User: Which surface of the target does this 78-residue minibinder cover?

Reply: It lies across a helix and neighbouring loops and strands of an SRPBCC domain-containing protein from Actinomycetes, a surface mixing hydrophobic and acidic side chains. All structures and outcomes here come from computation, not experiment.

User: The target sequence is: MNDSYTTTFTVPSTAAEVTDAITDPRAWWMTDIAGDTRQVGDEFSFEVPGVHYSRLRVTDLIPGELVVWEVVDGKVQFVADQDEWTGTRIRFAISSTDSGTTVRFTHEGLRPTDECYDACSGAWNLYAGASLRDLLVTGTGQPSSNPDEVTFQESARSSR

The starting binder, our first parent sequence, is: MKIILKKLGKSGKFELELDDDKIILTAKKKKGKIQSVEFEHKGIKYDLFVNVDKKVAILQVQDPNGLSPKIYAFKLLN

Computed backbone of the complex, before any changes:
Amino acid sequence: MNDSYTTTFTVPSTAAEVTDAITDPRAWWMTDIAGDTRQVGDEFSFEVPGVHYSRLRVTDLIPGELVVWEVVDGKVQFVADQDEWTGTRIRFAISSTDSGTTVRFTHEGLRPTDECYDACSGAWNLYAGASLRDLLVTGTGQPSSNPDEVTFQESARSSR
Amino acid sequence: MKIILKKLGKSGKFELELDDDKIILTAKKKKGKIQSVEFEHKGIKYDLFVNVDKKVAILQVQDPNGLSPKIYAFKLLN
């Protein structure tokens, strides 16, 4: 059964514009991505301290057709098996039609049985499903810029 | 934006403070150690995920205008 996370959208952008946007994840995913994102063999990383770290490698790049990232080291720090992302692949399949360009995003190996799935799939809906699409349609995405740390306080026990 | 999350007792109940509003939430789903709840407040949809043992919470904010979907990640400060 292939139940890896996937989302699909169609935009009026050209396949070349779609490829350019995908390979600029600072514009739609995380502003603080470190490293290089534009050629096969490039590696990049991001971190939300205490929550998530990933280092990724561009393994496939066929302009207008395909972008693939391998998660070479992933730490999902809010689940028991923190290596859930390691060895998984993030795939952007791009196809042109007369009416636009379709992007099929798949995180191969991110499955509903994974402990992080609900949180991670929700995050991909916001980034790959909405932010990347908005970048292509409006010229502006909504990457995260390291969200403010907030206090998570454990209250004294109560009878409520 | 001020965001404060408090654990209330042992029943999967939380108080979420968003600026001046306090919202009482009860987890509706549990997967492993992660407790979660979807809710709507003032026309905005949210998903809250909490792992108390790891002292991490994630609030995913879906802006109904599409202007700024946001994710806030928290860690428990002792």
């Amino acid at each position: 059964m292939n139940d890896s996370y996937t989302t699909t959208f169609t935009v009026p952008s050209t396949a070349a514009e779609v490829t350019d946007a995908i390979t600029d994840p600072r514009a739609w995913w995380m502003t603080d991505i470190a490293g290089d994102t534009r050629q096969v063999g490039d590696e990049f990383s991001f971190e939300v301290p205490g929550v998530h770290y990933s280092r990724l490698r561009v393994t496939d790049l066929i302009p207008g057709e395909l972008v693939v990232w391998e998660v070479v080291d992933g730490k999902v720090q809010f689940v028991a098996d923190q290596d859930e992302w390691t060895g998984t692949r993030i795939r952007f399949a791009i196809s042109s039609t007369d009416s636009g360009t379709t992007v099929r995003f798949t995180h191969e190996g991110l499955r509903p049985t994974d402990e992080c799935y609900d949180a991670c799939s929700g995050a991909w809906n916001l980034y790959a499903g909405a932010s990347l699409r908005d970048l292509l349609v409006t010229g502006t995405g909504q990457p995260s810029s390291n969200p403010d740390e907030v206090t998570f306080q454990e209250s004294a026990r109560s009878s409520r | 934006m001020k965001i404060i999350l408090k654990k209330l007792g042992k029943s999967g109940k939380f108080e979420l403070e968003l600026d001046d509003d306090k919202i009482i939430l009860t987890a509706k789903k549990k997967k492993g150690k992660i407790q979660s709840v979807e809710f709507e407040h003032k026309g905005i949809k949210y998903d809250l995920f909490v792992n108390v043992d790891k002292k991490v919470a994630i609030l995913q904010v879906q802006d109904p205008n599409g202007l700024s979907p946001k994710i806030y990640a928290f860690k428990l400060l002792n």

I'll spell out binder residues and keep three-letter names for the target's. The first candidate changes asparagine 51 to valine, isoleucine 58 to tryptophan and isoleucine 71 to tryptophan. The asparagine hydrogen-bonds to the target's Phe78 backbone, 58 rests on Val51 and Phe78, and 71 on Ala123, Leu126 and Tyr127. What happens to binding?

Reply: It likely drops sharply. The asparagine's bond disappears and the binder shifts. Tryptophan 58 meets Phe78 and Ala119, while tryptophan 71 reaches Val48 and Val51 and bonds to Tyr127. The rings may be too bulky.

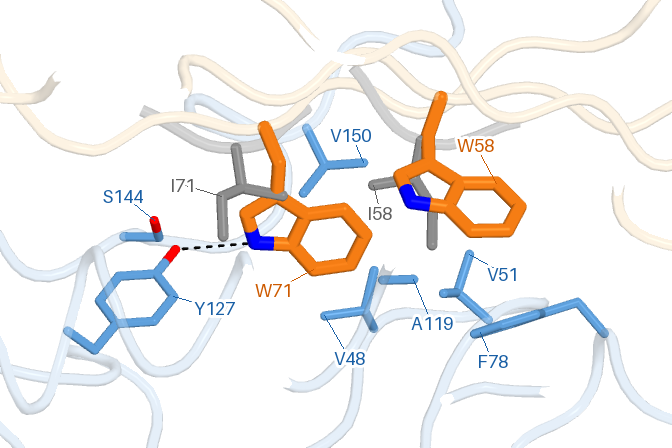
Isoleucines 58 and 71 to tryptophan near Phe78 and Tyr127, with old side chains gray, new ones orange and target residues blue. Dashes in these pictures mark polar contacts in a single prediction; some don't hold up in repeat predictions, and the text doesn't count them.

User: Next come isoleucine 4 to lysine, isoleucine 24 to leucine and glutamine 62 to alanine. Only the glutamine touches the target, at Leu126. Would this beat the parent sequence?

Reply: Probably not; they'd be even. Lysine 4 grazes Gln153 and alanine 62 loses Leu126, suggesting that contact is dispensable.

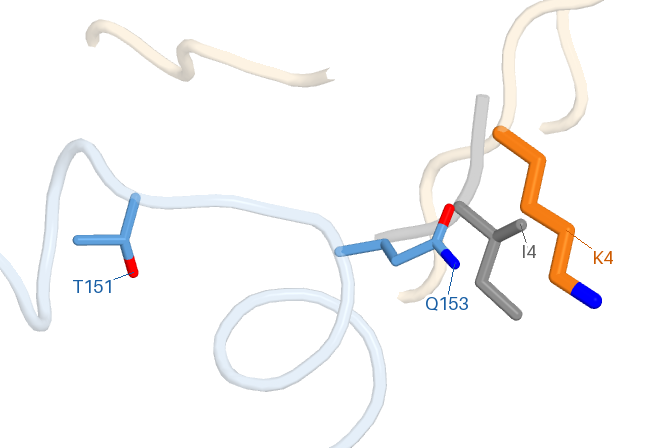
Isoleucine 4 to lysine near Thr151 and Gln153.

User: Take lysine 7 to leucine, glycine 32 to lysine and leucine 67 to tyrosine. Position 7 has no steady contact, 32 brushes Glu115, and 67 brushes Gln142. Favourable or unfavourable?

Reply: Strongly unfavourable, by prediction. The tyrosine engages Asp134 and Gln142, but lysine 29 loses its salt bridge to Asp118, and lysine 31 loses Pro112 and Glu115. Their loop may need glycine's flexibility.

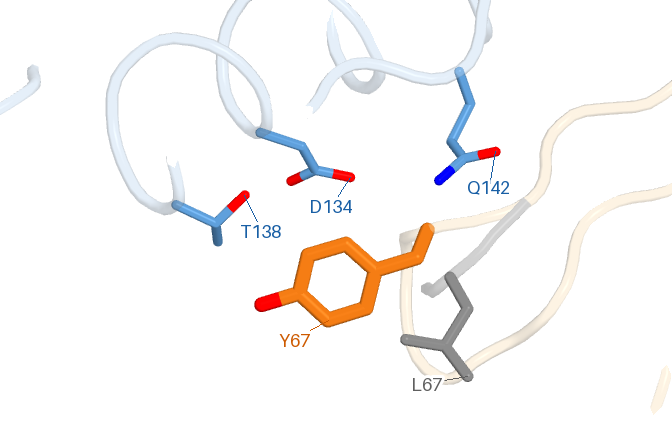
Leucine 67 to tyrosine near Asp134 and Gln142.

User: Which way does predicted affinity move with lysine 7 to arginine, lysine 10 to histidine and alanine 73 to serine? Only the alanine makes contact, with Val51.

Reply: Likely neither way. Arginine skims Glu154, and serine skims Val48, Val51 and Val150, perhaps fitting because it stays small.

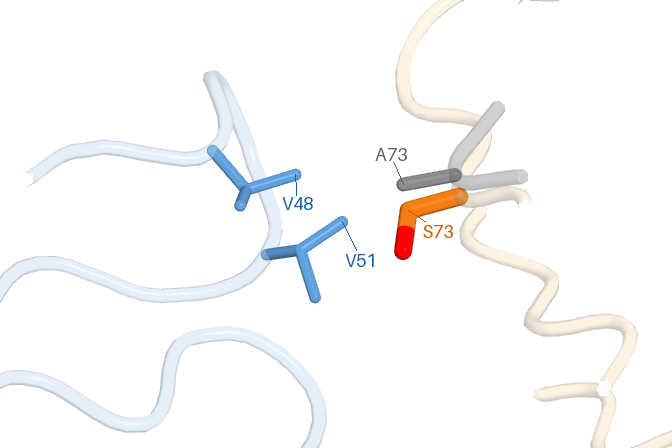
Alanine 73 to serine near Val48 and Val51.

User: Claim: lysine 7 to asparagine, lysine 55 to valine and isoleucine 58 to lysine are predicted to make a better binder. Only 58 has contacts, Val51 and Phe78. Agree?

Reply: Disagree; predicted binding is far worse. Lysine 58 keeps Phe78 but loses Val51, and the binder moves. A charge probably suits this oily patch poorly.

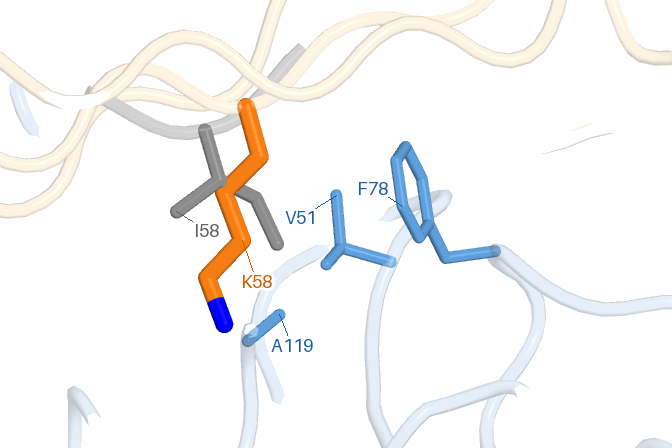
Isoleucine 58 to lysine near Val51 and Phe78.

User: What happens with lysine 7 to arginine, lysine 30 to glutamate and proline 69 to alanine? The lysines lack steady contacts; the proline touches Leu126 and Gln142.

Reply: Binding likely stays put. Arginine gains Glu154 and Ser158, while alanine keeps only Leu126. These contacts may be minor, or may offset each other.

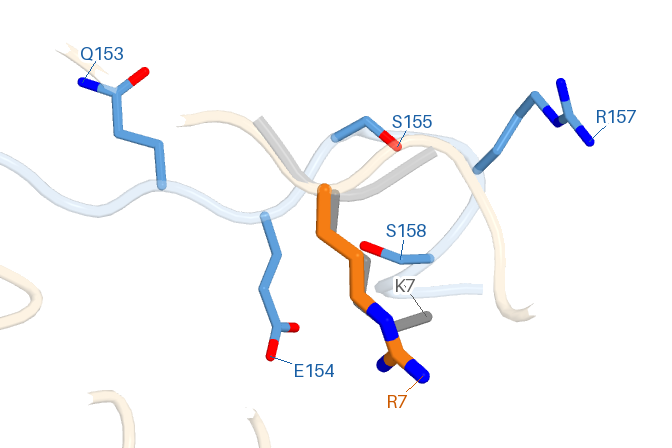
Lysine 7 to arginine near Glu154 and Ser158.

User: Consider glycine 9 to proline, lysine 31 to aspartate and phenylalanine 49 to lysine. The glycine is clear of the target, 31 bonds to the Pro112 and Asp114 backbones and leans on Glu115, and 49 covers Asp118 and Ala119. Would this outdo the parent sequence?

Reply: Probably not; it would fall far short. No reliable bound arrangement emerges, so explanations are tentative: aspartate may repel the acidic loop, and losing the ring may weaken packing.

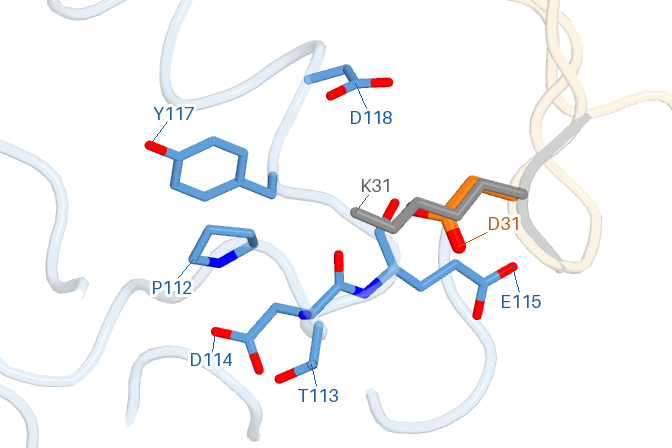
Lysine 31 to aspartate, overlaid on the parent sequence's pose near Asp114 and Glu115.

User: Are lysine 10 to glutamate, valine 56 to serine and isoleucine 58 to alanine favourable? Position 10 touches nothing steadily, 56 grazes Gly50, Val51 and Phe78, and 58 sits against the latter two.

Reply: They look highly unfavourable in the model. Both smaller residues lose Val51 and only brush Phe78, probably leaving the patch underfilled.

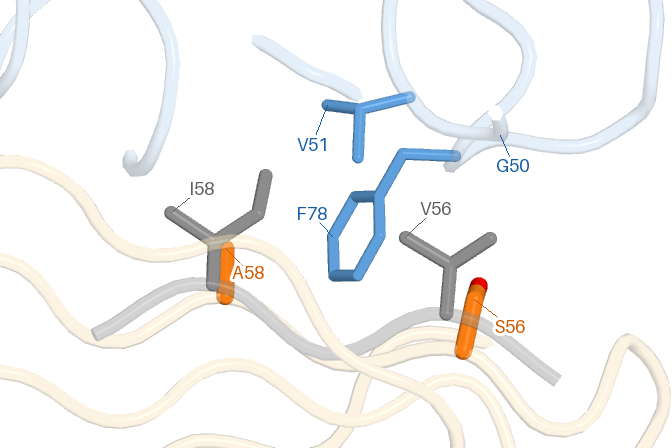
Valine 56 to serine and isoleucine 58 to alanine near Val51 and Phe78.

User: Predict the direction for lysine 31 to asparagine, glutamine 60 to asparagine and tyrosine 72 to glutamine. Lysine 31 holds the Pro112 loop, 60 bonds to Ala119's backbone and touches Gly122, and 72 has no steady partner.

Reply: Downward; affinity likely drops. Asparagine 31 bonds to the Asp114 and Glu115 backbones, and 60 keeps its bond while trading Gly122 for Leu126. With hydrogen bonding retained, the lost positive charge may be the cost.

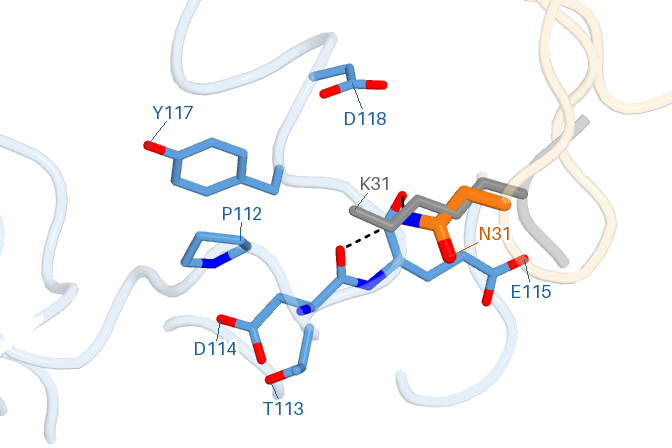
Lysine 31 to asparagine near Asp114 and Glu115.

User: Claim: isoleucine 3 to valine, lysine 54 to phenylalanine and tyrosine 72 to histidine improve modelled binding. Only 54 makes contact, with Phe78. Agree?

Reply: Disagree; it's predicted to be about equal. The ring spreads over Gln77 through Ala80, but glutamine 60 loses Gly122. Broader contact here brings no evident net gain.

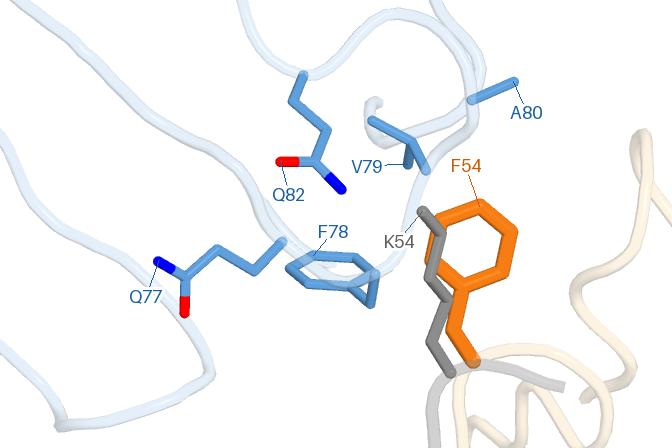
Lysine 54 to phenylalanine near Gln77, Phe78 and Ala80.

User: What about lysine 54 to valine, valine 56 to leucine and leucine 76 to valine? The lysine lies on Phe78, 56 skims the Val51 patch, and 76 skims Phe152.

Reply: Binding likely holds steady. Valine 54 makes only light contact, while leucine 56 meets Phe78 and Phe152, plausibly preserving the hydrophobic cover.

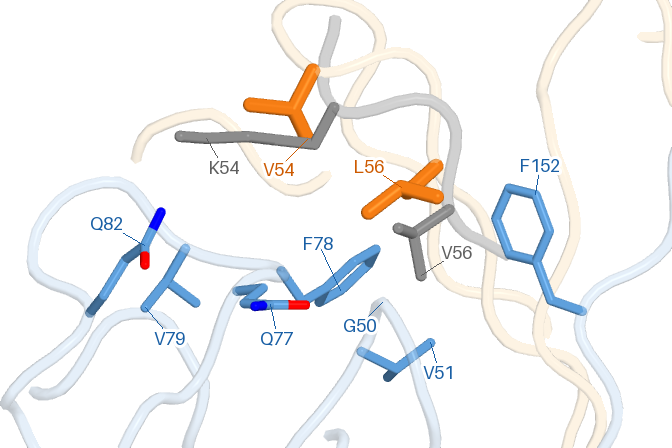
Valine 56 to leucine and lysine 54 to valine near Phe78 and Phe152.

User: Would leucine 8 to alanine, lysine 29 to leucine and isoleucine 71 to methionine beat the parent sequence? Position 8 lacks contacts, 29 pairs with Asp118, and 71 touches Ala123, Leu126 and Tyr127.

Reply: Probably not; expect a tie. The salt bridge goes and methionine keeps only Tyr127, so that bridge seems inessential.

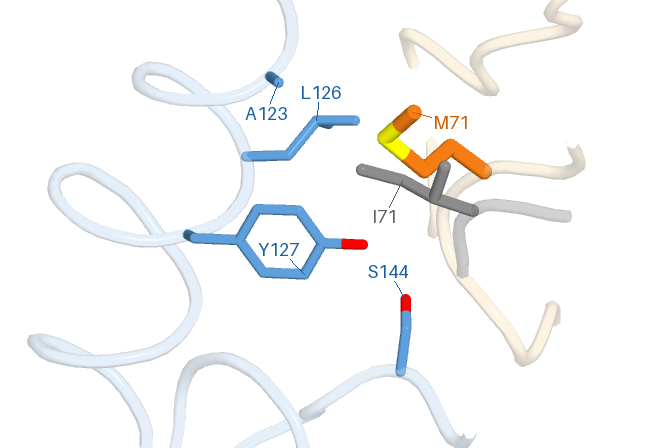
Isoleucine 71 to methionine near Leu126 and Tyr127.

User: Judge isoleucine 3 to threonine, phenylalanine 49 to leucine and leucine 77 to glutamate. Position 3 has no steady contact, 49 covers Asp118 and Ala119, and 77 brushes Phe152.

Reply: Very unfavourable, as modelled. Leucine 49 keeps both partners, threonine grazes Val150 and Thr151, and glutamate grazes Phe152 through Glu154. The contacts don't explain the drop.

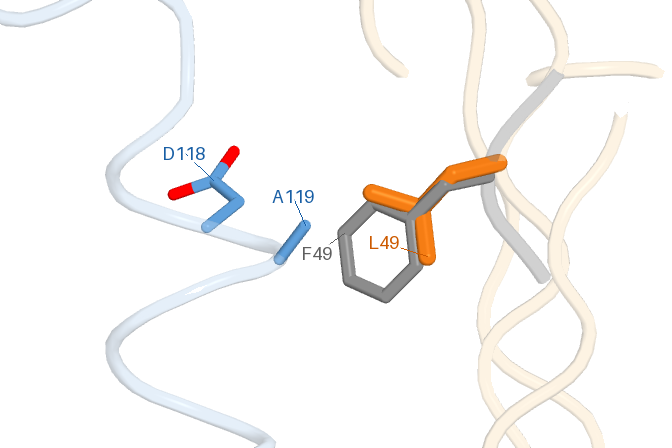
Phenylalanine 49 to leucine near Asp118 and Ala119.

User: Where does predicted affinity go with lysine 6 to arginine, lysine 33 to glycine and isoleucine 71 to valine? Position 6 lacks contacts, 33's backbone bonds to Glu115, and 71 touches Ala123, Leu126 and Tyr127.

Reply: Upward; affinity likely rises, and this becomes the parent sequence. Valine keeps Leu126 and Tyr127, and arginine brushes Gln153. The Glu115 bond and Asp118 salt bridge go, but glycine 32 gains a backbone bond to Ala80. A suppler loop and smaller side chain may let the binder settle better.

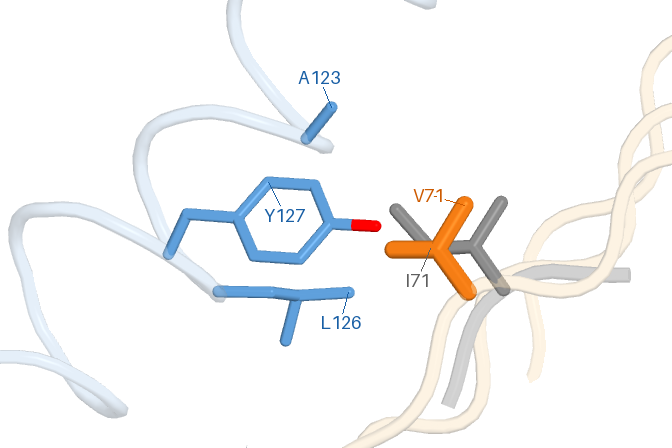
Isoleucine 71 to valine near Ala123, Leu126 and Tyr127.

User: Claim: the candidate with lysine 31 to glutamate, valine 71 to isoleucine and lysine 75 to glutamate is predicted to bind better still. Here 31 bonds to Thr113's backbone and leans on Glu115, 71 touches Leu126 and Tyr127, and 75 grazes Pro49, Gly50 and Val150 through Phe152. Agree?

Reply: Disagree; expected binding is much worse. Isoleucine regains Ala123 and glutamate 75 meets Phe152, but 31 loses its bond, and the binder's first strand loses several contacts. Repulsion from the acidic loop is again plausible.

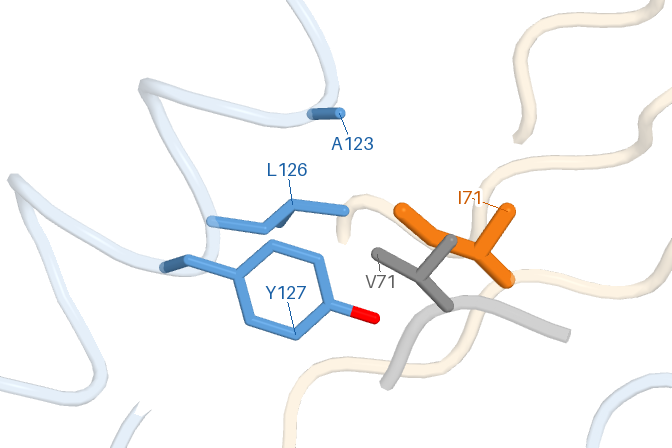
Valine 71 to isoleucine near Ala123, Leu126 and Tyr127.

User: What happens with glutamine 60 to asparagine, serine 68 to glycine and leucine 77 to alanine? The glutamine bonds to Ala119 and touches Gly122 and Leu126, 68 skims Gln142, and 77 skims Glu149 through Thr151.

Reply: Binding likely stays level. Asparagine keeps Ala119 and Leu126, suggesting the earlier decline involving this mutation owed more to its companions.

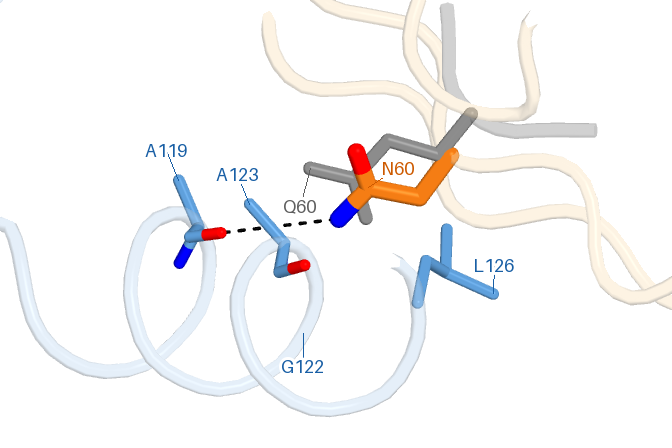
Glutamine 60 to asparagine near Ala119 and Leu126.

User: Would glutamine 60 to leucine, phenylalanine 74 to leucine and lysine 75 to arginine beat the parent sequence? The glutamine has those same contacts, 74 rests on Val150 and Phe152, and 75 lightly touches the Pro49 and Val150 regions.

Reply: Most likely, yes, so all three carry forward. Leucine 60 gives up the hydrogen bond but covers Gly122, Ala123 and Leu126, a nonpolar face that should suit it. Leucine 74 only grazes Thr151, while arginine 75 and lysine 54 bond to the Pro49 and Gln77 backbones. No single mutation can be credited.

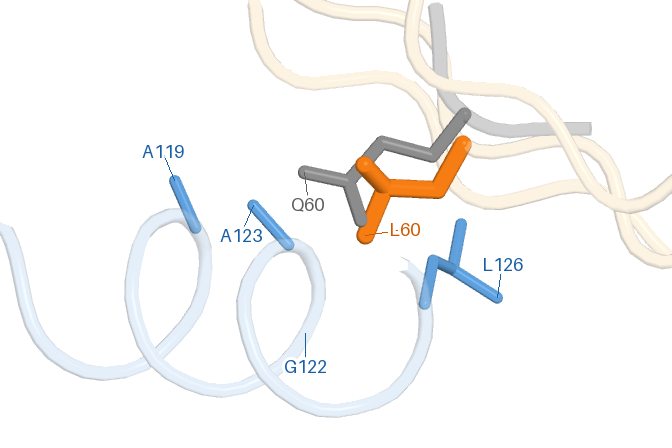
Glutamine 60 to leucine near Gly122, Ala123 and Leu126.

User: Which design is best overall?

Reply: That last candidate, predicted to bind far better than the start, with a confidently modelled interface. It carries arginine 6, glycine 33, leucine 60, valine 71, leucine 74 and arginine 75: MKIILRKLGKSGKFELELDDDKIILTAKKKKGGIQSVEFEHKGIKYDLFVNVDKKVAILLVQDPNGLSPKVYALRLLN

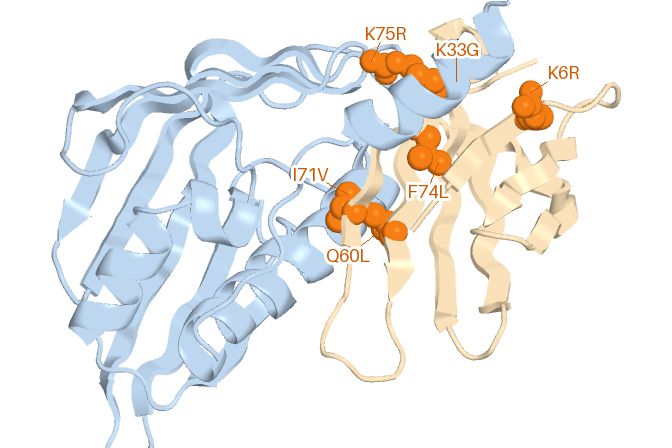
The final complex, with the target pale blue, the binder pale orange and changed side chains as orange spheres.

User: So what does this target want?

Reply: The predictions favour medium-sized hydrophobic side chains on two patches: isoleucine 58 and valine or leucine 56 against Val51 and Phe78, and leucine 60 and valine 71 against the Leu126 helix. Phenylalanine 49 spans Phe78, Asp118 and Ala119. Around these, they favour lysine 31 at the acidic loop, glycines at 32 and 33, and asparagine 51 and arginine 75 bonding to the target's backbone.

They disfavour acids at 31, bulky, charged or tiny residues at 58, tryptophan at 71 and replacing phenylalanine 49. Since mutations always come in threes, each preference remains an inference.